# Exploring a minibinder against an OsmC family protein

The target is an OsmC family protein from Lactobacillaceae, and the sequence used may be one domain of it.

Target sequence: MSEYLVKSEYTGEPWAVQNVTRDHEFFAGESDGRGGQDAGPNPVEYLAGAVNSCIAISEAMIVNHNSLDVSNFKIETRAFTRDLGHGKSDVNAMRIRISFDSDMTGDEQQKFLDHVLQVSTVYQTLAKNVEMEVKIV

The site takes in helical residues within M61–N66 and G106–V119, along with loop residues M1, S2, S67–D69 and S102–T105. The binder has 71 residues, with an N-terminal loop and two helices.

Starting binder: NGKGMTLAQLQRMARSIVKQIEEYLRYKAEAEAKGLDKEPEIADKLAWMKNFTIGNIALLLDLVAIYLANQ

All structures and effects here come from computation rather than experiment. Each candidate makes its replacements in the running best and is compared with it.

## 1. Position 19

What does K to E at position 19 do to binding? Predicted binding is essentially unaltered. Neither side chain keeps steady contact with the target from this spot on the first helix, which may be why reversing the charge matters so little. K19 stays.

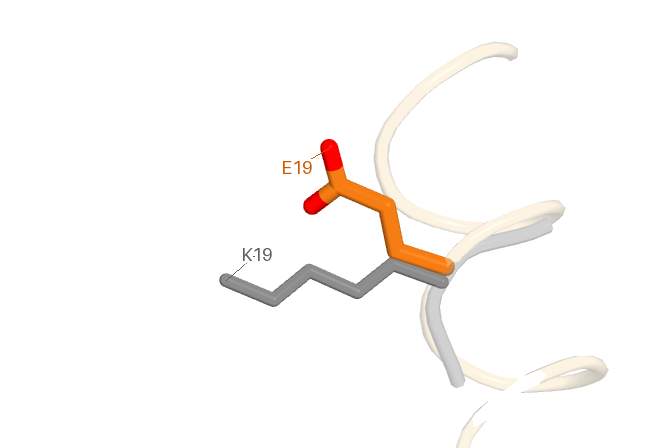
K to E at position 19, with no target residue near enough to draw; close-ups show old side chains in gray, new ones in orange and target residues in blue. In every panel, a dashed line is a polar contact in that particular model; a bond that most other predictions lack is treated as absent in the text.

## 2. Position 4

Before G to F at position 4 goes on the order sheet, does it hurt binding? Yes, predicted binding suffers badly. The binder's loop residue G4 forms a backbone-to-backbone hydrogen bond with target D103, while the candidate has no reliable placement on the target. Glycine allows close approaches and backbone angles that a bulky residue may not, so G4 is kept.

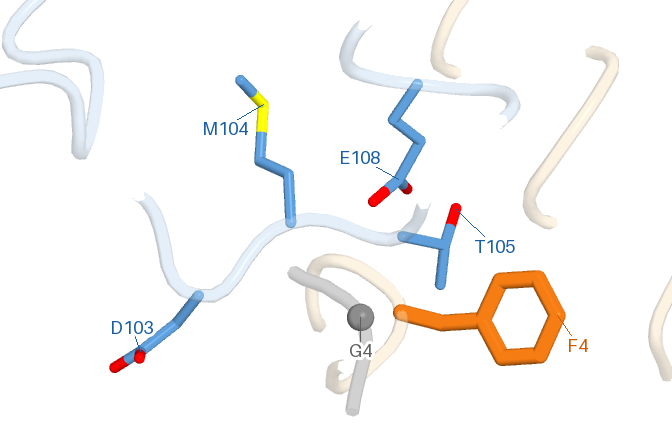
G to F at position 4, beside target D103, M104, T105 and E108.

## 3. Position 20

Should Q to D at position 20 be a priority? No, predicted binding falls sharply. From the binder's first helix, Q20 rests against target H65 and hydrogen-bonds to its backbone and to target N66. With aspartate, the complex becomes uncertain. A charged carboxylate cannot donate hydrogen bonds as an amide does, which could explain the loss. Q20 stays.

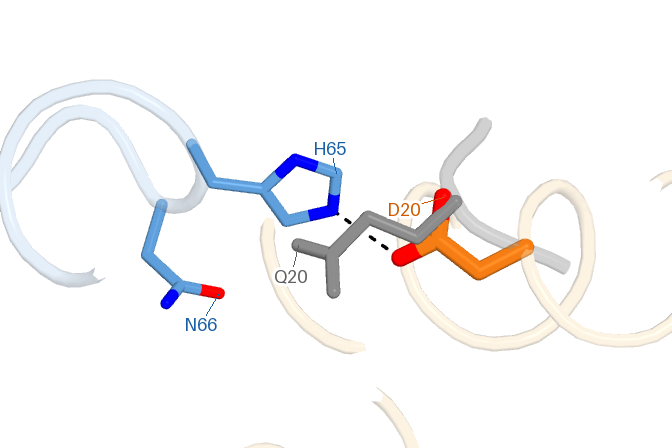
Q to D at position 20, with target H65 and N66.

## 4. Positions 20 and 63

Is binding impaired by Q to L at position 20 together with L to V at position 63? Yes, severely in the prediction, and no dependable binding arrangement emerges. Leucine cannot make Q20's hydrogen bonds, and valine has less reach than the binder's L63, which lies against target E108 from the second helix. Either could contribute, and neither is kept.

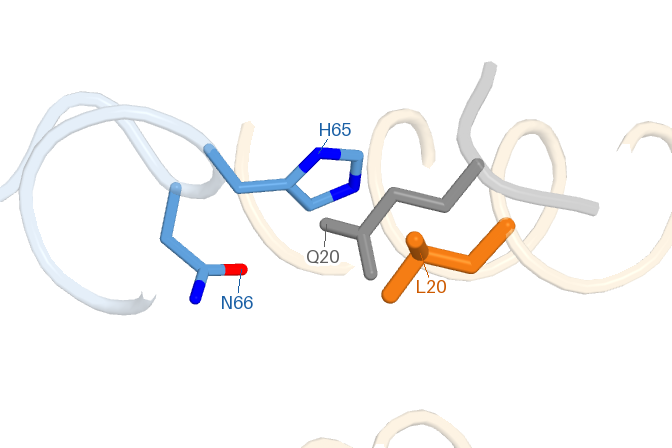
Q to L at position 20, with target H65 and N66.

## 5. Positions 3 and 59

If we introduce K to W at position 3 and L to M at position 59, should the binder improve? No, expect a decline. In the binder's loop, W3 preserves the backbone hydrogen bond to target D103. On its second helix, M59 keeps leucine's contacts with target F112 and H115 and adds I62. These contacts do not explain the setback, and the pair is dropped.

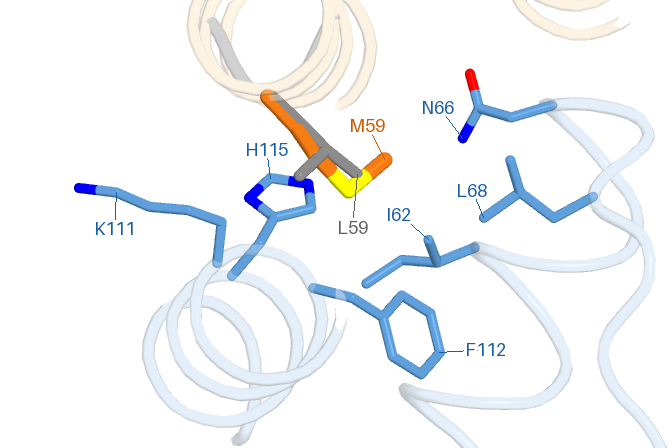
L to M at position 59, among target I62, N66, L68, K111, F112 and H115.

## 6. Positions 56 and 66

What follows from N to L at position 56 with I to H at position 66? Predicted binding is greatly reduced, and the binder's placement is unclear. On its second helix, N56 hydrogen-bonds to target N66 and H115, while I66 sits against target D107 and E108. Leucine gives up those hydrogen bonds and histidine changes the shape of the packing, but their effects cannot be separated. Both are discarded.

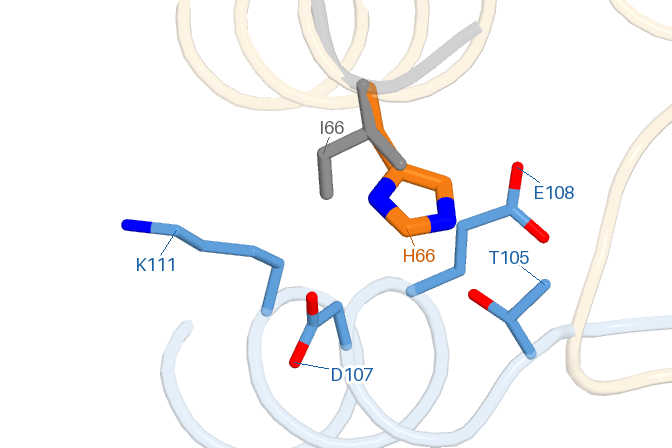
I to H at position 66, overlaid on the earlier design's pose, near target T105, D107, E108 and K111.

## 7. Position 20

Would ordering Q to N at position 20 cost any binding? No, it is predicted to be essentially neutral. The shorter amide still hydrogen-bonds to the backbone of target H65, though it loses the packing there and the bond to target N66. Since similarly sized aspartate fares so poorly, a neutral hydrogen-bond donor seems to matter more than length. The running best keeps Q20.

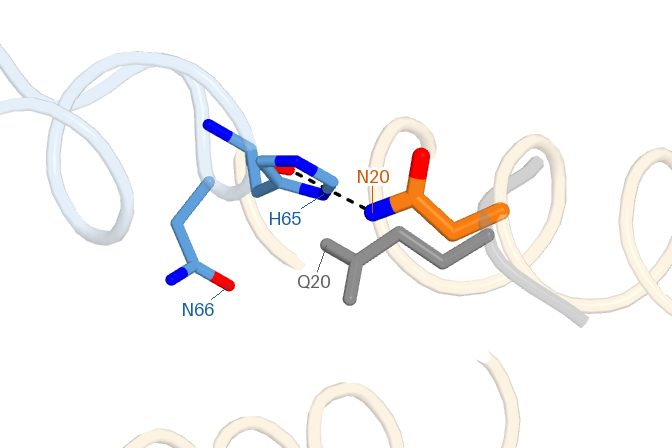
Q to N at position 20, with target H65 and N66.

## 8. Position 59

Does L to P at position 59 deserve priority? No, computed binding drops steeply. The binder's L59 nestles against target F112 and H115, whereas the proline candidate finds no convincing fit. Proline lacks the backbone NH that a helix relies on, so it probably distorts the second helix as well as removing leucine's packing. It is not adopted.

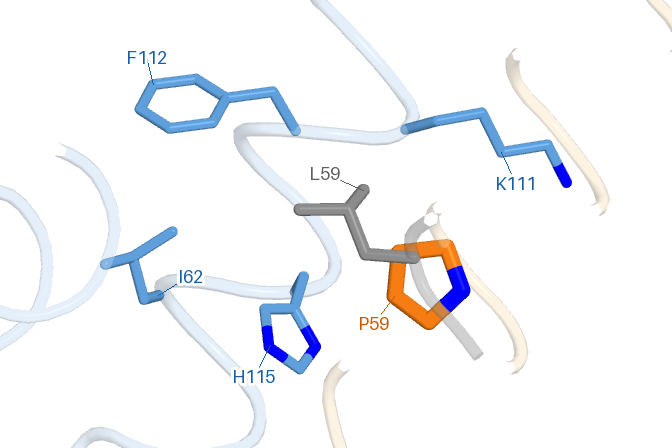
L to P at position 59, overlaid on the earlier design's pose, near target I62, K111, F112 and H115.

## 9. Positions 5 and 66

Do M to E at position 5 and I to R at position 66 impair binding? Yes, heavily in the model, which cannot place the candidate with confidence. The binder's loop residue M5 lies against target M104 and E108, with a backbone hydrogen bond to the latter. Glutamate could be repelled by this acidic region, while arginine could disturb the packing of binder I66 on target D107 and E108. The cause is unresolved, and both are left behind.

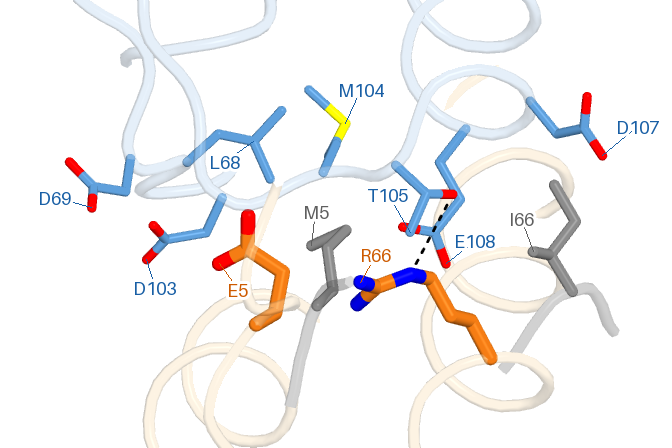
M to E at position 5 and I to R at position 66, around target D103, M104, T105, D107 and E108.

## 10. Position 59

Should we expect improvement from L to F at position 59? Yes, improvement is expected. Phenylalanine retains the contacts with target F112 and H115 and also reaches target I62, L68 and K111. Its broad, rigid ring appears to fill this largely nonpolar patch better than leucine. F59 joins the running best.

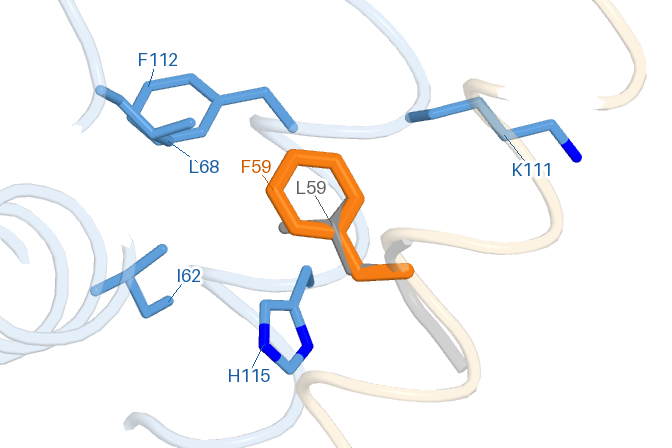
L to F at position 59, among target I62, L68, K111, F112 and H115.

## 11. Position 16

How does S to T at position 16 affect binding? Predicted binding is much reduced. On the first helix, threonine still touches target N66 but trades serine's hydrogen bond with target S67 for one to the backbone of target H65. Elsewhere, binder N1, Q9 and M13 lose their respective contacts with target T105, D103 and L68. The added methyl group may shift the binder in a tight spot, so S16 stays.

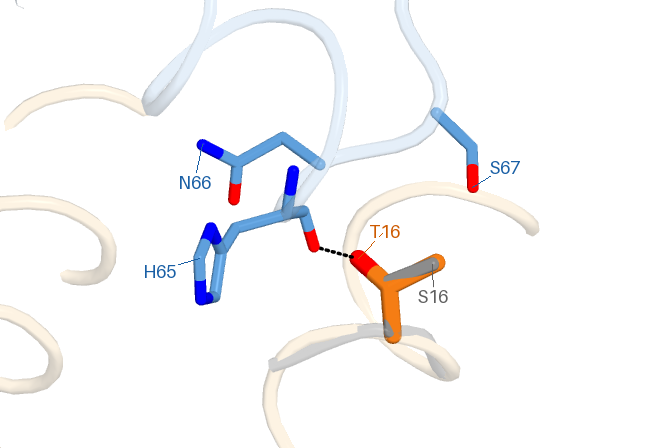
S to T at position 16, beside target H65, N66 and S67.

## 12. Position 59

If F to V at position 59 is up for ordering, does it hurt binding? Yes, predicted binding suffers greatly. Valine touches only target H115, giving up I62, L68, K111 and F112, and binder N1 loses contact with target T105. The short side chain probably leaves the patch underfilled. F59 is retained.

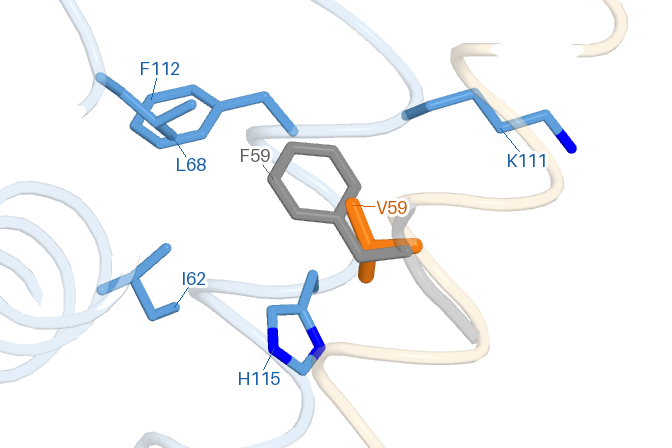
F to V at position 59, among target I62, L68, K111, F112 and H115.

## 13. Position 56

Should we put N to D at position 56 near the front of the queue? No, predicted binding falls a long way, and no trustworthy complex results. Aspartate has nearly the shape of the binder's N56, but it adds a charge and removes the amide's donor group. The hydrogen bonding with target N66 and H115 seems to need that amide, so N56 stays.

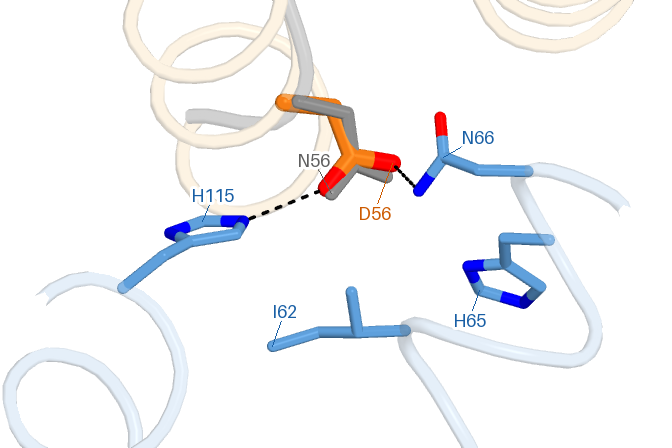
N to D at position 56, near target I62, H65, N66 and H115.

## 14. Position 65

Is binding impaired by A to K at position 65? Not at all; it is predicted to be enhanced. Neither residue has a lasting target contact from this part of the second helix, and binder F59 even loses its contact with target I62. The contacts therefore do not account for the gain. K65 is carried forward.

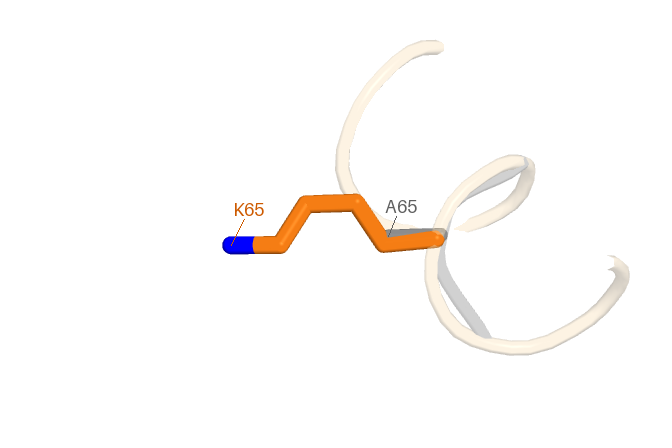
A to K at position 65, with no target residue close enough to draw.

## 15. Position 4

Would introducing G to L at position 4 improve the binder? No, expect a steep decline. Leucine touches target T105 but loses glycine's backbone bond to target D103. Binder G2 and Q9 also lose their respective hydrogen bonds to target M104 and D69, and binder N1 leaves target T105. As with phenylalanine, a bulky side chain seems incompatible with the loop's close fit. G4 remains.

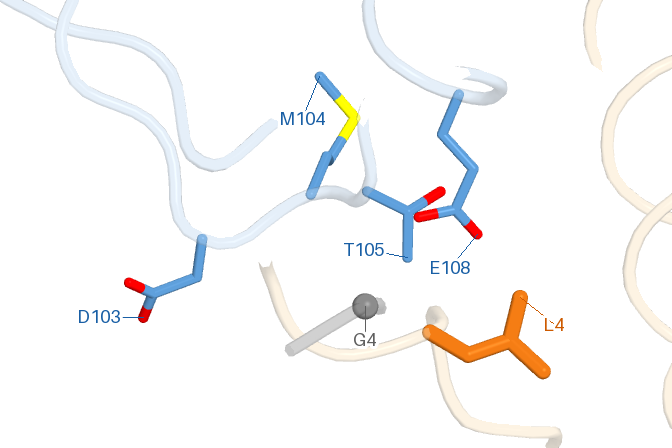
G to L at position 4, beside target D103, M104, T105 and E108.

## 16. Positions 25 and 68

What is the consequence of L to E at position 25 with L to K at position 68? Predicted binding is enhanced. These binder positions, on the first and second helices respectively, have no steady target contact before or after. Charged residues may suit exposed surfaces better than leucine, but the contacts offer no explanation, and neither replacement can be credited alone. Both enter the running best.

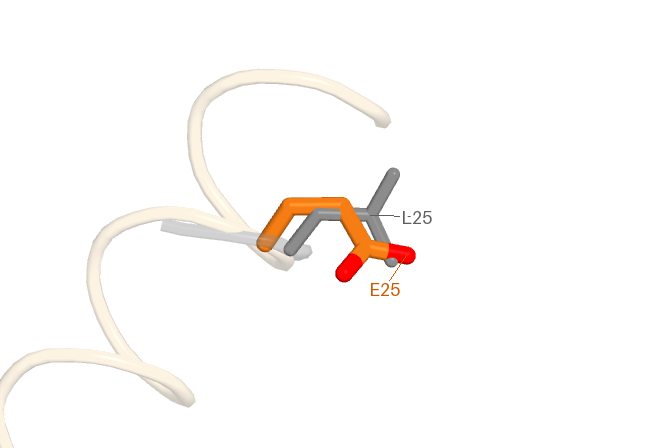
L to E at position 25, with no target residue within drawing range.

## 17. Position 48

Before we order W to F at position 48, is there a binding penalty? No, the prediction is about the same. Both aromatic side chains lean on target M61 from the binder's second helix, suggesting that the smaller ring suffices. The running best keeps W48.

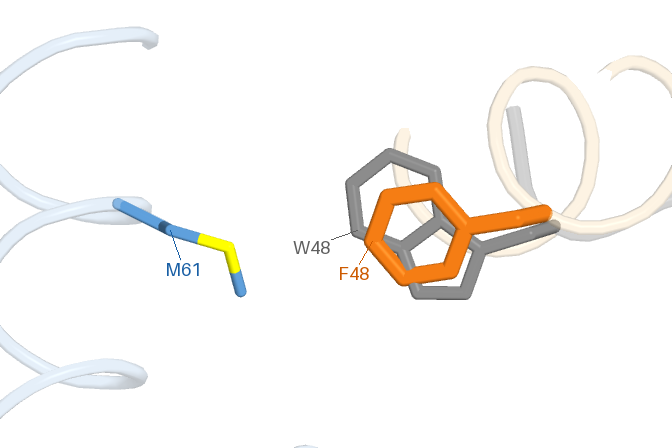
W to F at position 48, with target M61.

## 18. Positions 63 and 66

Should L to V at position 63 with I to K at position 66 be prioritized? No, predicted binding falls markedly. Binder V63 still touches target E108. Binder K66 keeps contact with target D107 and forms a salt bridge to it, but loses isoleucine's contact with E108. Binder N1 also gains a hydrogen bond to the backbone of target G106. The new polar contacts may not repay poorer packing, though neither replacement is tested alone. The pair is set aside.

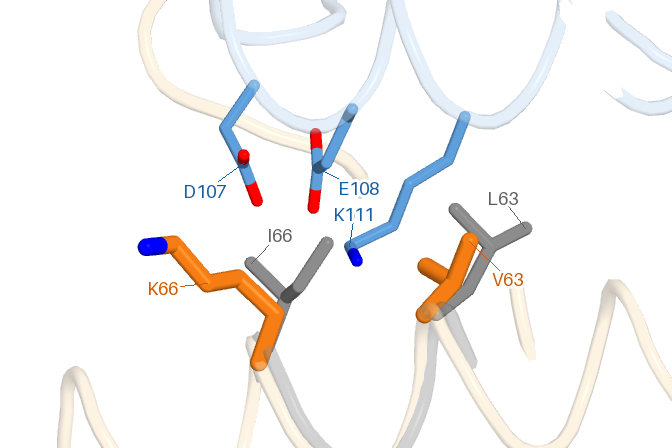
L to V at position 63 and I to K at position 66, with target D107, E108 and K111.

## The best design and what the target favors

The overall best carries L to E at position 25, L to F at position 59, A to K at position 65 and L to K at position 68. Its predicted binding is far better than the starting design's, and its interface is modelled with confidence.

Final binder: NGKGMTLAQLQRMARSIVKQIEEYERYKAEAEAKGLDKEPEIADKLAWMKNFTIGNIAFLLDLVKIYKANQ

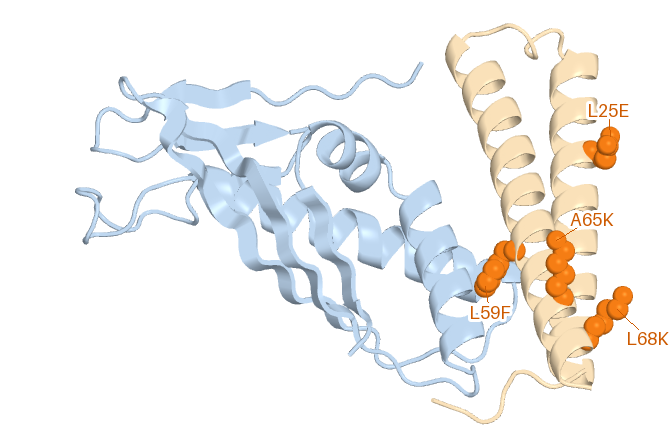
The whole final complex, with the target in pale blue, the binder in pale orange and side chains that differ from the start as orange spheres.

The predictions favor a binder loop whose backbone pairs closely with target D103 and M104, with glycine rather than a bulky residue at position 4. On the first helix, they favor serine over threonine at position 16 and a neutral amide at position 20, facing target H65–S67. Binder Q9 and R12 add polar links to target D69, though their importance is untested.

On the second helix, they favor asparagine at position 56 for target N66 and H115, and phenylalanine at position 59 against target L68, K111, F112 and H115. Either tryptophan or phenylalanine serves at position 48. Keeping the binder's nonpolar M5, L63 and I66 around target E108 is the safer choice, although that evidence comes only from paired replacements. Away from the interface, K65 and the combination of E25 and K68 are favored for reasons that remain unclear.

The predictions argue against aspartate at binder positions 20 and 56, against valine or proline at position 59, and against assuming that a new salt bridge alone makes a better design.